The target is a DUF2247 family protein from Pseudomonas citronellolis.

Target sequence: MVLDGGFCFSEAPWLGWGDIAYGLEHGFLSPVGVVEYAVEGLSAESPVEEYELACMTGDDASDVRECVGRLAASSAQDIEEAKKSWIFLIFLWVFNNKNKYRDPLGVLRSCMRILIIQSLLLL

Starting antibody Fv, numbered sequentially along each chain: VH: EVQLVESGGGLVQPGGSLKLSCAASGFTFSSNYVHWVRQASGKGLEWVGRISIKLSNYATAYAASMRGRLTISRDDSKNTAFLQMNSLKSDDTAMYYCVIENDEYLSQWGQGTLVTVSS VL: DIVMTQSPLSLSVTPGEPASISCRSSQSYVPFFDTSIIEWYLQKPGQSPQPLIYLILLRVSGVPDRFSGSGSGTDFTLKIIRVEAEDAGTYYCMQEAEEFYTFGQGTRLEIK

The two are predicted to dock like this:
């Protein structure tokens, strides 16, 4: 499952770049989605790195990962809070889009299984 | 005690139809996904399809090779699942297993019922 | 279409010796994940299949700790530290990809 970057920006305004890096690493957000998220968040006060990210395309996947890594490095990352944020976004996405899925419960089950596997492999 | 008993197998001609049943007992049937898996003699396991639970409107999914010929259904009041097979071909000859998926894996397998498609 | 390829297809092992069975997926569950949902099943002669391992590495309750699963990406392994006579049968890996499930072709384990 891959979420839209615009959706993530609008529904989870508390996300930091560490949370975005977590989602990119675990495949909840694609490089294209990260760029979309950065575009949605641009303001006159945005740092240069966020503008650089917003100008990228999905073809720049390694550059996107490097740029997100630099943005995330400036803040402390709480893995457990990142997990909670992505679980919330996944549930909200499936709930808002249940008509697009033949089996919304099955989709949620698969996503939770992936999150559990990824947690076990990090330990 | 958990039990799954398949029935309804037998000999059928090519182009024919057959409906298999899976009777469950000893657990909360309505809370579990139900799968059908088949195995031709001397061959490996092949997933056929599944049916979800009431919360997901009993949504079904089928293997690509089976689409259009199969219908999986269930009756939770009778703790029973069904596999309706149509337009049967000789390569549909196999043992058909009813399988329960708990929250994590395919936890319970029935003994199977044999379907033979032959002229 | 996901294809699950097991290697070897047949294995003969002396009791007490290790066994290792490989499973390769033609693609992961989701294009941007580097993780697949993999399970292992054993079908003993004349019996229905039984679950062994789920979520790549977790043992099903009652499965001896001589069984272990590992892997990532598209490559997964089932290991038996010291094979016992009761381990004879055919081992299947299976990948869950959203609504679809795919078994490998099976690996027959024989005990010498």
């Amino acid at each position: 499952m891959v979420l839209d970057g615009g959706f993530c920006f609008s529904e989870a305004p508390w996300l930091g770049w560490g949370d975005i890096a977590y989602g990119l690493e675990h495949g909840f957000l694609s490089p294209v989605g990260v760029v979309e998220y950065a575009v949605e968040g641009l303001s006159a006060e945005s740092p240069v790195e966020e503008y650089e990210l917003a100008c990228m395309t999905g073809d720049d996947a390694s550059d996107v990962r490097e740029c997100v890594g630099r943005l995330a490095a400036s803040s402390a990352q709480d893995i457990e809070e990142a997990k909670k944020s992505w679980i919330f976004l996944i549930f909200l996405w499936v709930f808002n889009n249940k008509n697009k899925y033949r089996d919304p419960l099955g989709v949620l089950r698969s996503c939770m299984r992936i999150l559990i596997i990824q947690s076990l492999l990090l330990l | 005690e958990v039990q799954l008993v398949e029935s309804g197998g037998g000999l059928v001609q090519p182009g024919g139809s057959l409906k298999l049943s899976c009777a469950a007992s000893g657990f909360t049937f309505s809370s579990n996904y139900v799968h059908w898996v088949r195995q031709a003699s001397g061959k490996g396991l092949e997933w056929v399809g599944r049916i979800s639970i009431k919360l997901s409107n009993y949504a079904t999914a089928y293997a690509a090779s089976m689409r259009g010929r199969l219908t999986i259904s269930r009756d939770d009041s009778k703790n029973t699942a069904f596999l309706q097979m149509n337009s049967l071909k000789s390569d549909d000859t196999a043992m058909y297993y009813c399988v329960i998926e708990n929250d994590e894996y395919l936890s319970q397998w029935g003994q199977g019922t044999l379907v033979t498609v032959s002229s | 279409d996901i294809v699950m390829t097991q290697s070897p297809l047949s294995l003969s092992v002396t009791p007490g010796e290790p066994a290792s069975i490989s499973c390769r997926s033609s693609q992961s569950y989701v294009p941007f994940f580097d993780t697949s949902i993999i399970e292992w099943y054993l079908q003993k002669p004349g019996q229905s299949p039984q679950p062994l391992i789920y979520l790549i590495l977790l043992r099903v309750s009652g499965v001896p700790d001589r069984f272990s699963g590992s892997g990532s990406g598209t490559d997964f392994t089932l290991k038996i530290i010291r094979v016992e006579a009761e381990d004879a049968g055919t081992y299947y890996c299976m990948q869950e990809a959203e609504e679809f499930y795919t078994f490998g072709q099976g690996t027959r384990l024989e005990i010498k």

Nothing here has been made or tested, so all structures and binding effects are predictions.

## Round 1: heavy 103

Heavy D103->E is predicted to be neutral, and the starting design remains the incumbent. Both versions of this CDR-H3 residue hydrogen-bond to target R113 through the backbone, which a longer side chain need not disturb.

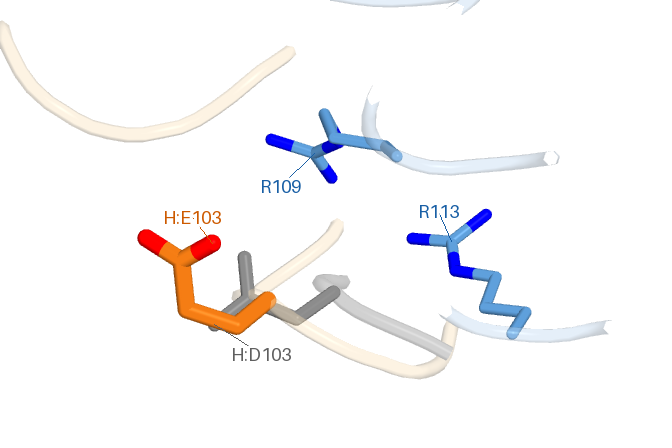
Heavy D103->E beside target R109 and R113, with the old side chain gray, the new one orange and target residues blue. In every panel, a dashed line is a polar contact in that particular model; the text goes by what most predictions agree on, which may be fewer bonds.

## Round 2: heavy 104, light 31

With heavy E104->L + light P31->F, predicted binding is stronger, and the pair becomes the incumbent. In CDR-L1, proline made no steady contact, whereas phenylalanine packs against target M1, S110, C111 and I114. Heavy L104 only grazes the target, as glutamate did, while heavy D103 gains a salt bridge to target R109. Covering a largely nonpolar patch plausibly helps, though neither mutation is tested alone.

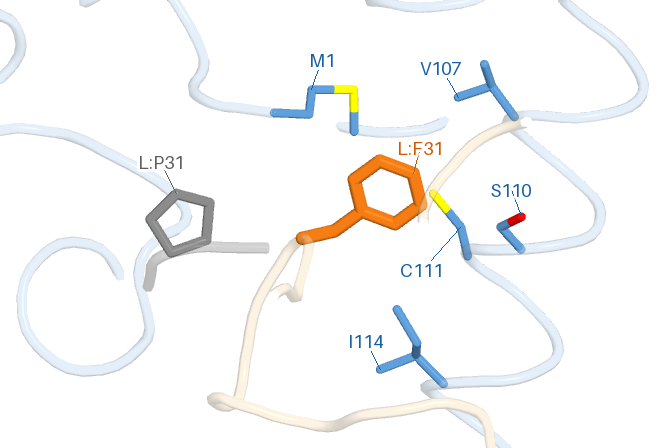
Light P31->F near target M1, S110, C111 and I114, with the old binder laid onto the new pose.

## Round 3: heavy 101, light 32

Heavy E101->L + light F32->Y is predicted to be harmless but no better, so the incumbent stays. Leucine gives up salt bridges to target R109 and R113. Tyrosine keeps target I114 but trades F28, I90, C111 and L115 for M1 and V107. Neighboring light F33 picks up target M1, L3 and G27, perhaps offsetting the losses.

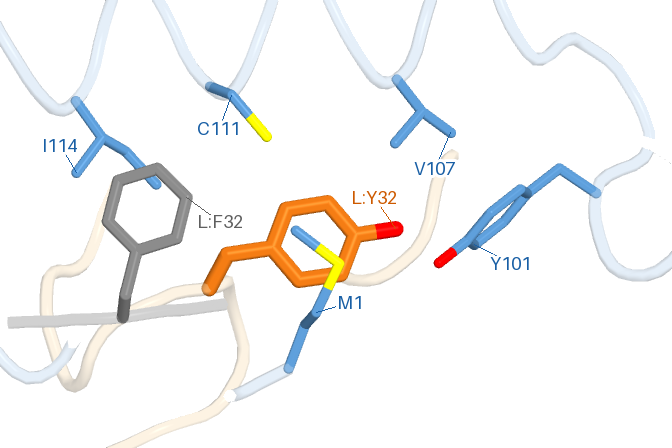
Light F32->Y near target M1, V107 and I114, with the old binder laid onto the new pose.

## Round 4: heavy 52, light 35

Heavy S52->R + light T35->S is predicted to be very harmful and is dropped. The variant has no reliable pose. In the incumbent, heavy S52 in CDR-H2 just brushes target D103, while light T35 packs against target I114 and I117 and hydrogen-bonds to Q118. Arginine may be too bulky, and serine lacks threonine's methyl group, but either explanation is tentative.

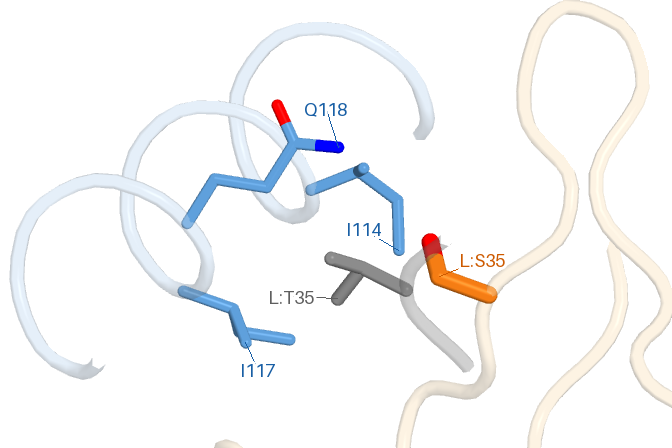
Light T35->S with target I114, I117 and Q118.

## Round 5: heavy 33 and 52

Predicted binding is far weaker for heavy Y33->N + heavy S52->R, which is also discarded without a dependable pose. Heavy Y33 in CDR-H1 lay against target D103, L105 and R109, hydrogen-bonding to D103 and the G106 backbone. Asparagine is unlikely to cover that span. The arginine shared with round 4 is also suspect.

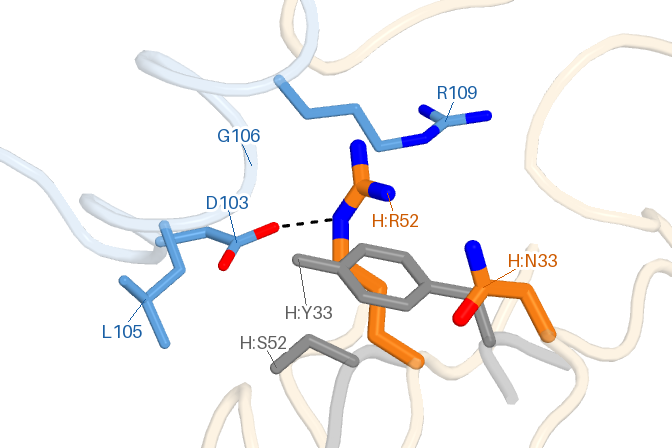
Heavy Y33->N + heavy S52->R with target D103, L105, G106 and R109.

## Round 6: light 31 and 100

Light F31->Y + light F100->W leaves predicted binding about the same, and the incumbent holds. Tyrosine keeps target M1 and S110 and exchanges C111 and I114 for V107, suggesting that either ring suits this patch. In CDR-L3, F100 hardly reached target R102, and tryptophan finds no lasting contact.

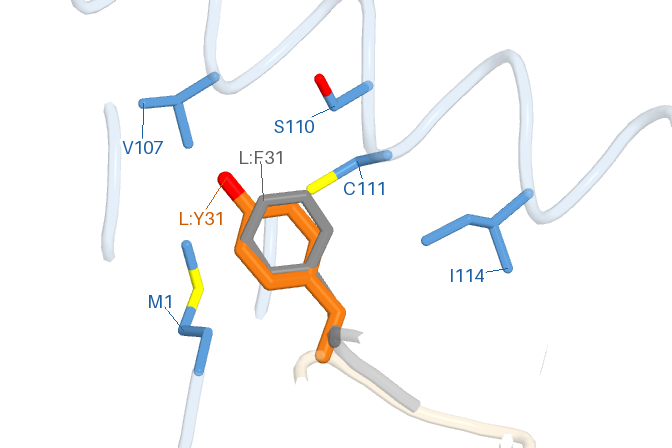
Light F31->Y with target M1, V107, S110, C111 and I114.

## Round 7: light 29

Light Y29->R is predicted to be beneficial and joins the incumbent. Tyrosine had no steady contact, but arginine hydrogen-bonds to the backbone of target M1 and G27, as suits a long donor near exposed carbonyls. The loop also resettles: light V30 meets target I114, and light F31 pairs its backbone with M1 while leaving I114. The gain belongs to this mutation, though it may arise partly through those neighbors.

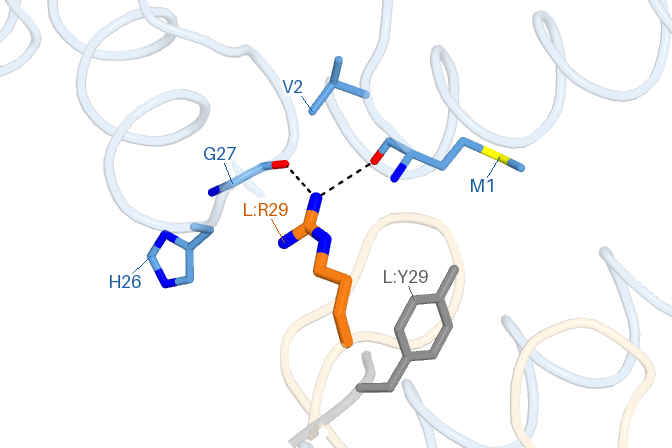
Light Y29->R with target M1, V2, H26 and G27.

## Round 8: light 101

The prediction for light Y101->F is neutral, so it is not kept. Tyrosine only skimmed target R113, and phenylalanine makes no consistent contact. The hydroxyl appears to contribute little.

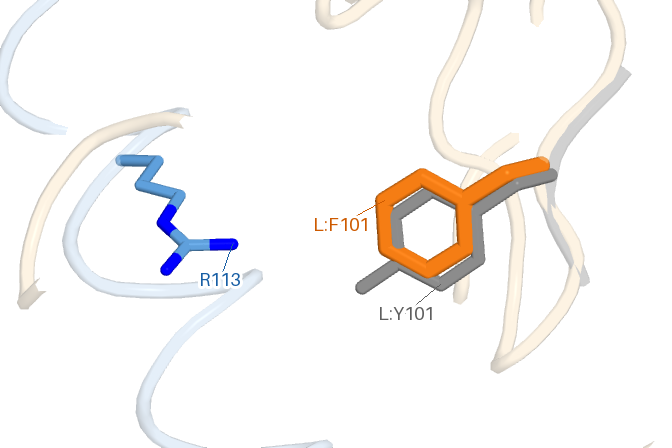
Light Y101->F beside target R113.

## Round 9: heavy 50 and 104, light 35 and 37

Heavy R50->H + heavy L104->Q + light T35->Q + light I37->E is predicted to be harmless, without displacing the incumbent. Heavy H50 loses the salt bridge to target D103, and heavy Q104 remains peripheral. Light Q35 keeps target I114 and I117 but loses the Q118 hydrogen bond. Light E37 touches target I117 instead of S110, R113 and I114. The contacts do not explain why these losses cost so little.

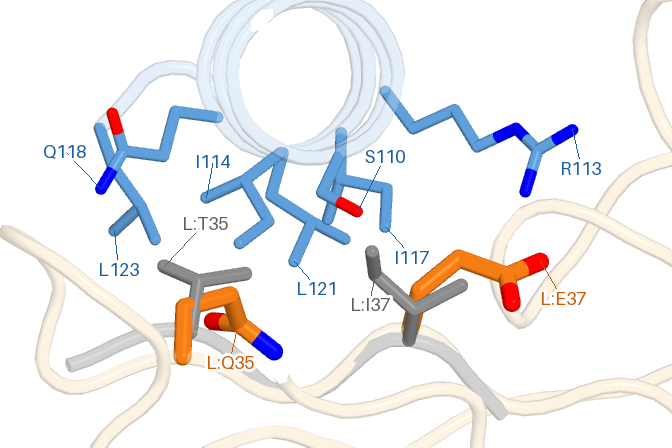
Light T35->Q + light I37->E with target S110, R113, I114, I117 and Q118.

## Round 10: heavy 59 and 103, light 32 and 58

Heavy A59->P + heavy D103->E + light F32->W + light L58->K is predicted to be helpful, and all four enter the incumbent. Tryptophan keeps target M1 and W93 and trades V2, L3 and I90 for Y101, V107, C111 and I114, a hydrophobic surface suited to its broad ring. Heavy P59 adds target R102 to its D103 contact, and light K58 moves from target L120 to L123.

Heavy E103 loses the salt bridge to target R109, and light R29 loses its hydrogen bonds, but light F33 now pairs its backbone with target M1. Tryptophan is a plausible contributor, though the credit cannot be divided.

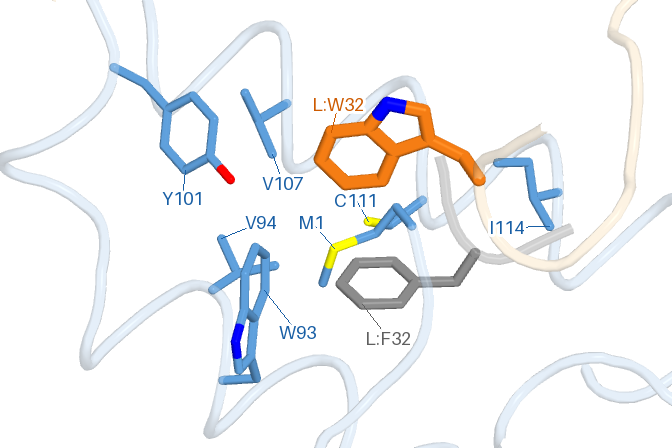
Light F32->W with target M1, W93, Y101, V107, C111 and I114.

## Round 11: heavy 104, light 98

Predicted binding weakens with heavy L104->D + light E98->L, so both are set aside. Heavy L104 had come to rest on target L123, a contact the short, charged aspartate gives up. Light 98 goes from grazing target S110 to no steady contact. Lost packing may explain the drop, including that of heavy Y33 on target D103 and heavy I53 on L105.

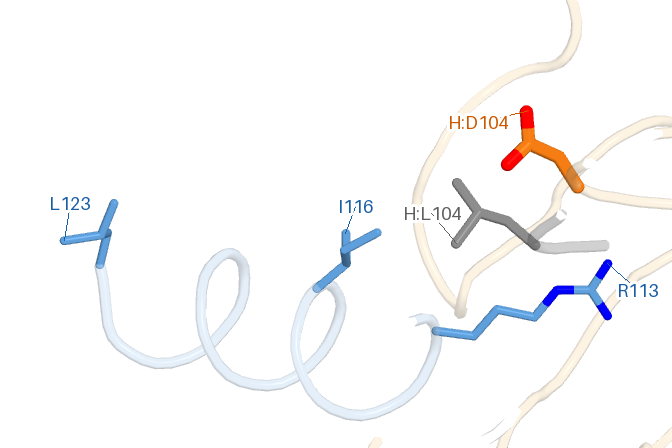
Heavy L104->D with target R113, I116 and L123.

## Round 12: heavy 103, light 32

Heavy E103->D + light W32->G is predicted to be strongly deleterious, and the incumbent stands. Aspartate recovers the salt bridge to target R109. Glycine, however, abandons tryptophan's hydrophobic patch, only skirting target M1, V2 and G27, and light F33 loses its backbone bond to M1. Since the two acids were interchangeable in round 1, removing the ring is the likelier cause.

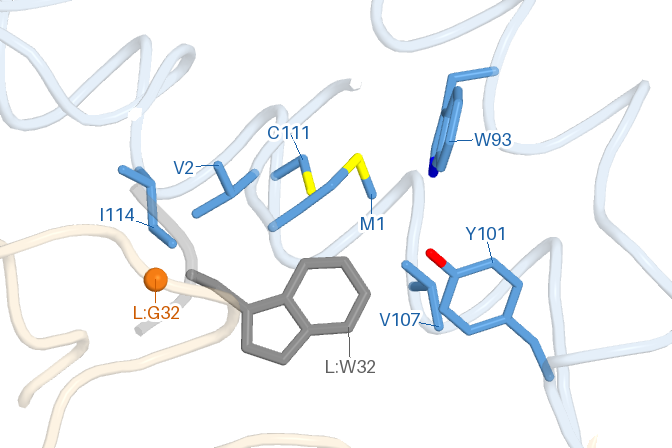
Light W32->G with target M1, W93, Y101, V107, C111 and I114.

## Round 13: light 35 and 96

For light T35->H + light E96->S, predicted binding is much weaker, and neither is carried forward. Histidine loses target I117 but retains I114 and the Q118 hydrogen bond. In CDR-L3, serine forfeits both the hydrogen bond to target S110 and the salt bridge to R113. Position 35 tolerated glutamine in round 9, which points tentatively to the missing acid.

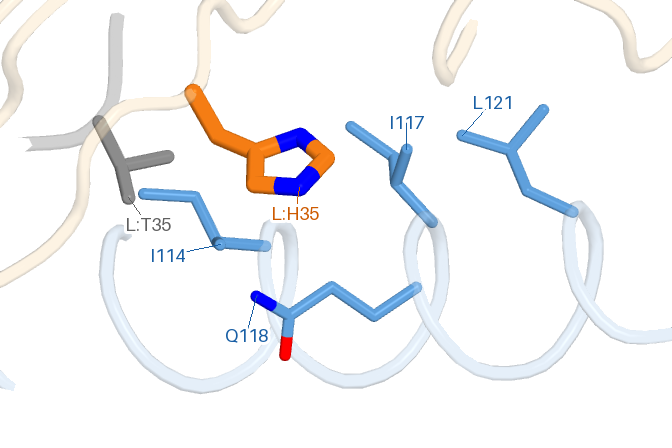
Light T35->H with target I114, I117 and Q118.

## Round 14: light 31, 34, 55 and 99

Light F31->Q + light D34->E + light L55->S + light E99->D is predicted to be harmful and is rejected. Q31 makes a backbone hydrogen bond to target M1, which F31 by now only grazed, and D99 preserves the salt bridge to target R102. E34 loses target G27, while S55 in CDR-L2 keeps target I117 but releases R113 and I116. Reduced nonpolar cover on that helix is one possible reason.

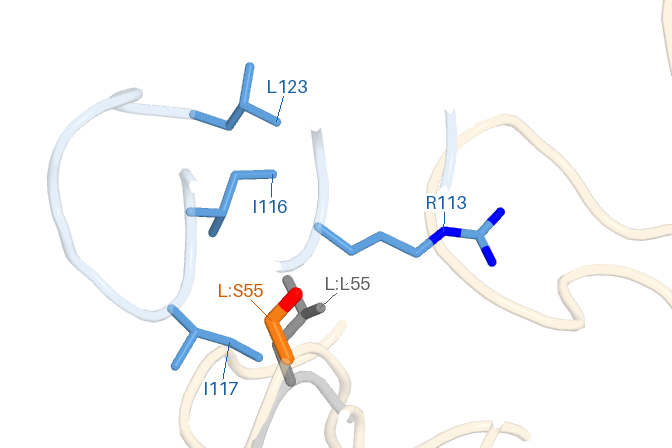
Light L55->S with target R113, I116, I117 and L123.

## Round 15: light 33 and 37

Light F33->L + light I37->L is predicted to be highly deleterious, leaving the incumbent in place. F33 nestled among target M1, V2, L3, G27, F28, I90 and I114, with backbone hydrogen bonds to M1 and Q118. L33 loses those bonds and touches only target I114, I117 and Q118. Light L37 keeps isoleucine's contacts, so the lost aromatic probably matters more.

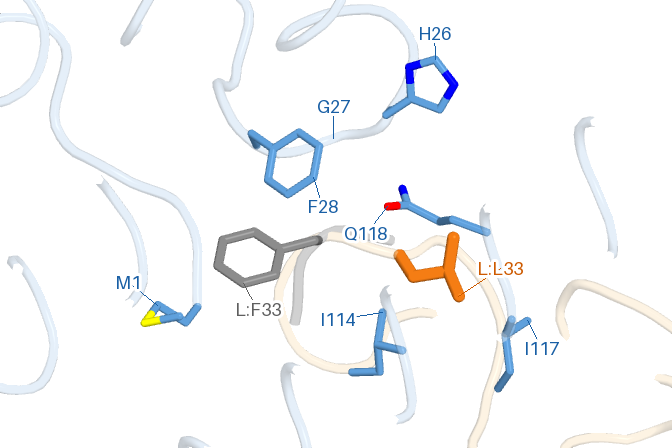
Light F33->L with target M1, G27, F28, I114, I117 and Q118.

## Round 16: heavy 52, light 37, 55 and 56

Heavy S52->Y + light I37->N + light L55->W + light I56->Y gives far weaker predicted binding and is not adopted. No trustworthy pose emerges. The three light residues had packed along the target helix from S110 to I117, where larger rings might crowd and asparagine offers less nonpolar surface. Heavy 52, previously just brushing target D103 and L105, again gains bulk. No single cause can be isolated.

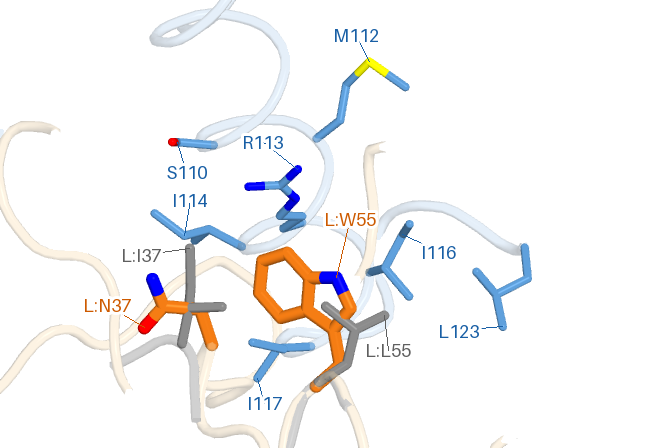
Light L55->W + light I37->N near target S110, R113, I114, I116 and I117, with the variant laid onto the earlier design's pose.

## The final design

The round 10 incumbent is the best overall, with a confidently modelled interface and far stronger predicted binding than the start. It carries heavy A59->P + heavy D103->E + heavy E104->L + light Y29->R + light P31->F + light F32->W + light L58->K.

Final sequence: VH: EVQLVESGGGLVQPGGSLKLSCAASGFTFSSNYVHWVRQASGKGLEWVGRISIKLSNYPTAYAASMRGRLTISRDDSKNTAFLQMNSLKSDDTAMYYCVIENELYLSQWGQGTLVTVSS VL: DIVMTQSPLSLSVTPGEPASISCRSSQSRVFWFDTSIIEWYLQKPGQSPQPLIYLILKRVSGVPDRFSGSGSGTDFTLKIIRVEAEDAGTYYCMQEAEEFYTFGQGTRLEIK

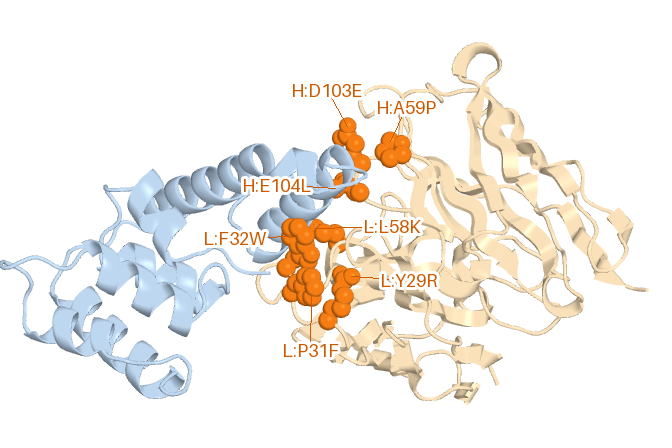
The final complex, with the target pale blue, the binder pale orange and side chains that differ from the start as orange spheres.

## What this target wants

The predictions favor aromatics in CDR-L1: tryptophan at light 32 against target W93, Y101, V107 and C111, and phenylalanine at light 33 against the target's N-terminus, F28 and I90. Arginine is preferred to tyrosine at light 29, although its hydrogen bonds do not persist. Leucines at light 55 and heavy 104 suit the nonpolar surface around target I116, I117 and L123.

Among polar contacts, the predictions support an acid at light 96 facing target R113 and tyrosine at heavy 33 beside target D103. The salt bridges from heavy 50 and 101 look more negotiable, and either acid serves at heavy 103.

Avoid shrinking light 32, 33 or 55, removing the acid at light 96, placing aspartate at heavy 104, or enlarging heavy 52. Each accompanies weaker predicted binding, though always alongside other mutations.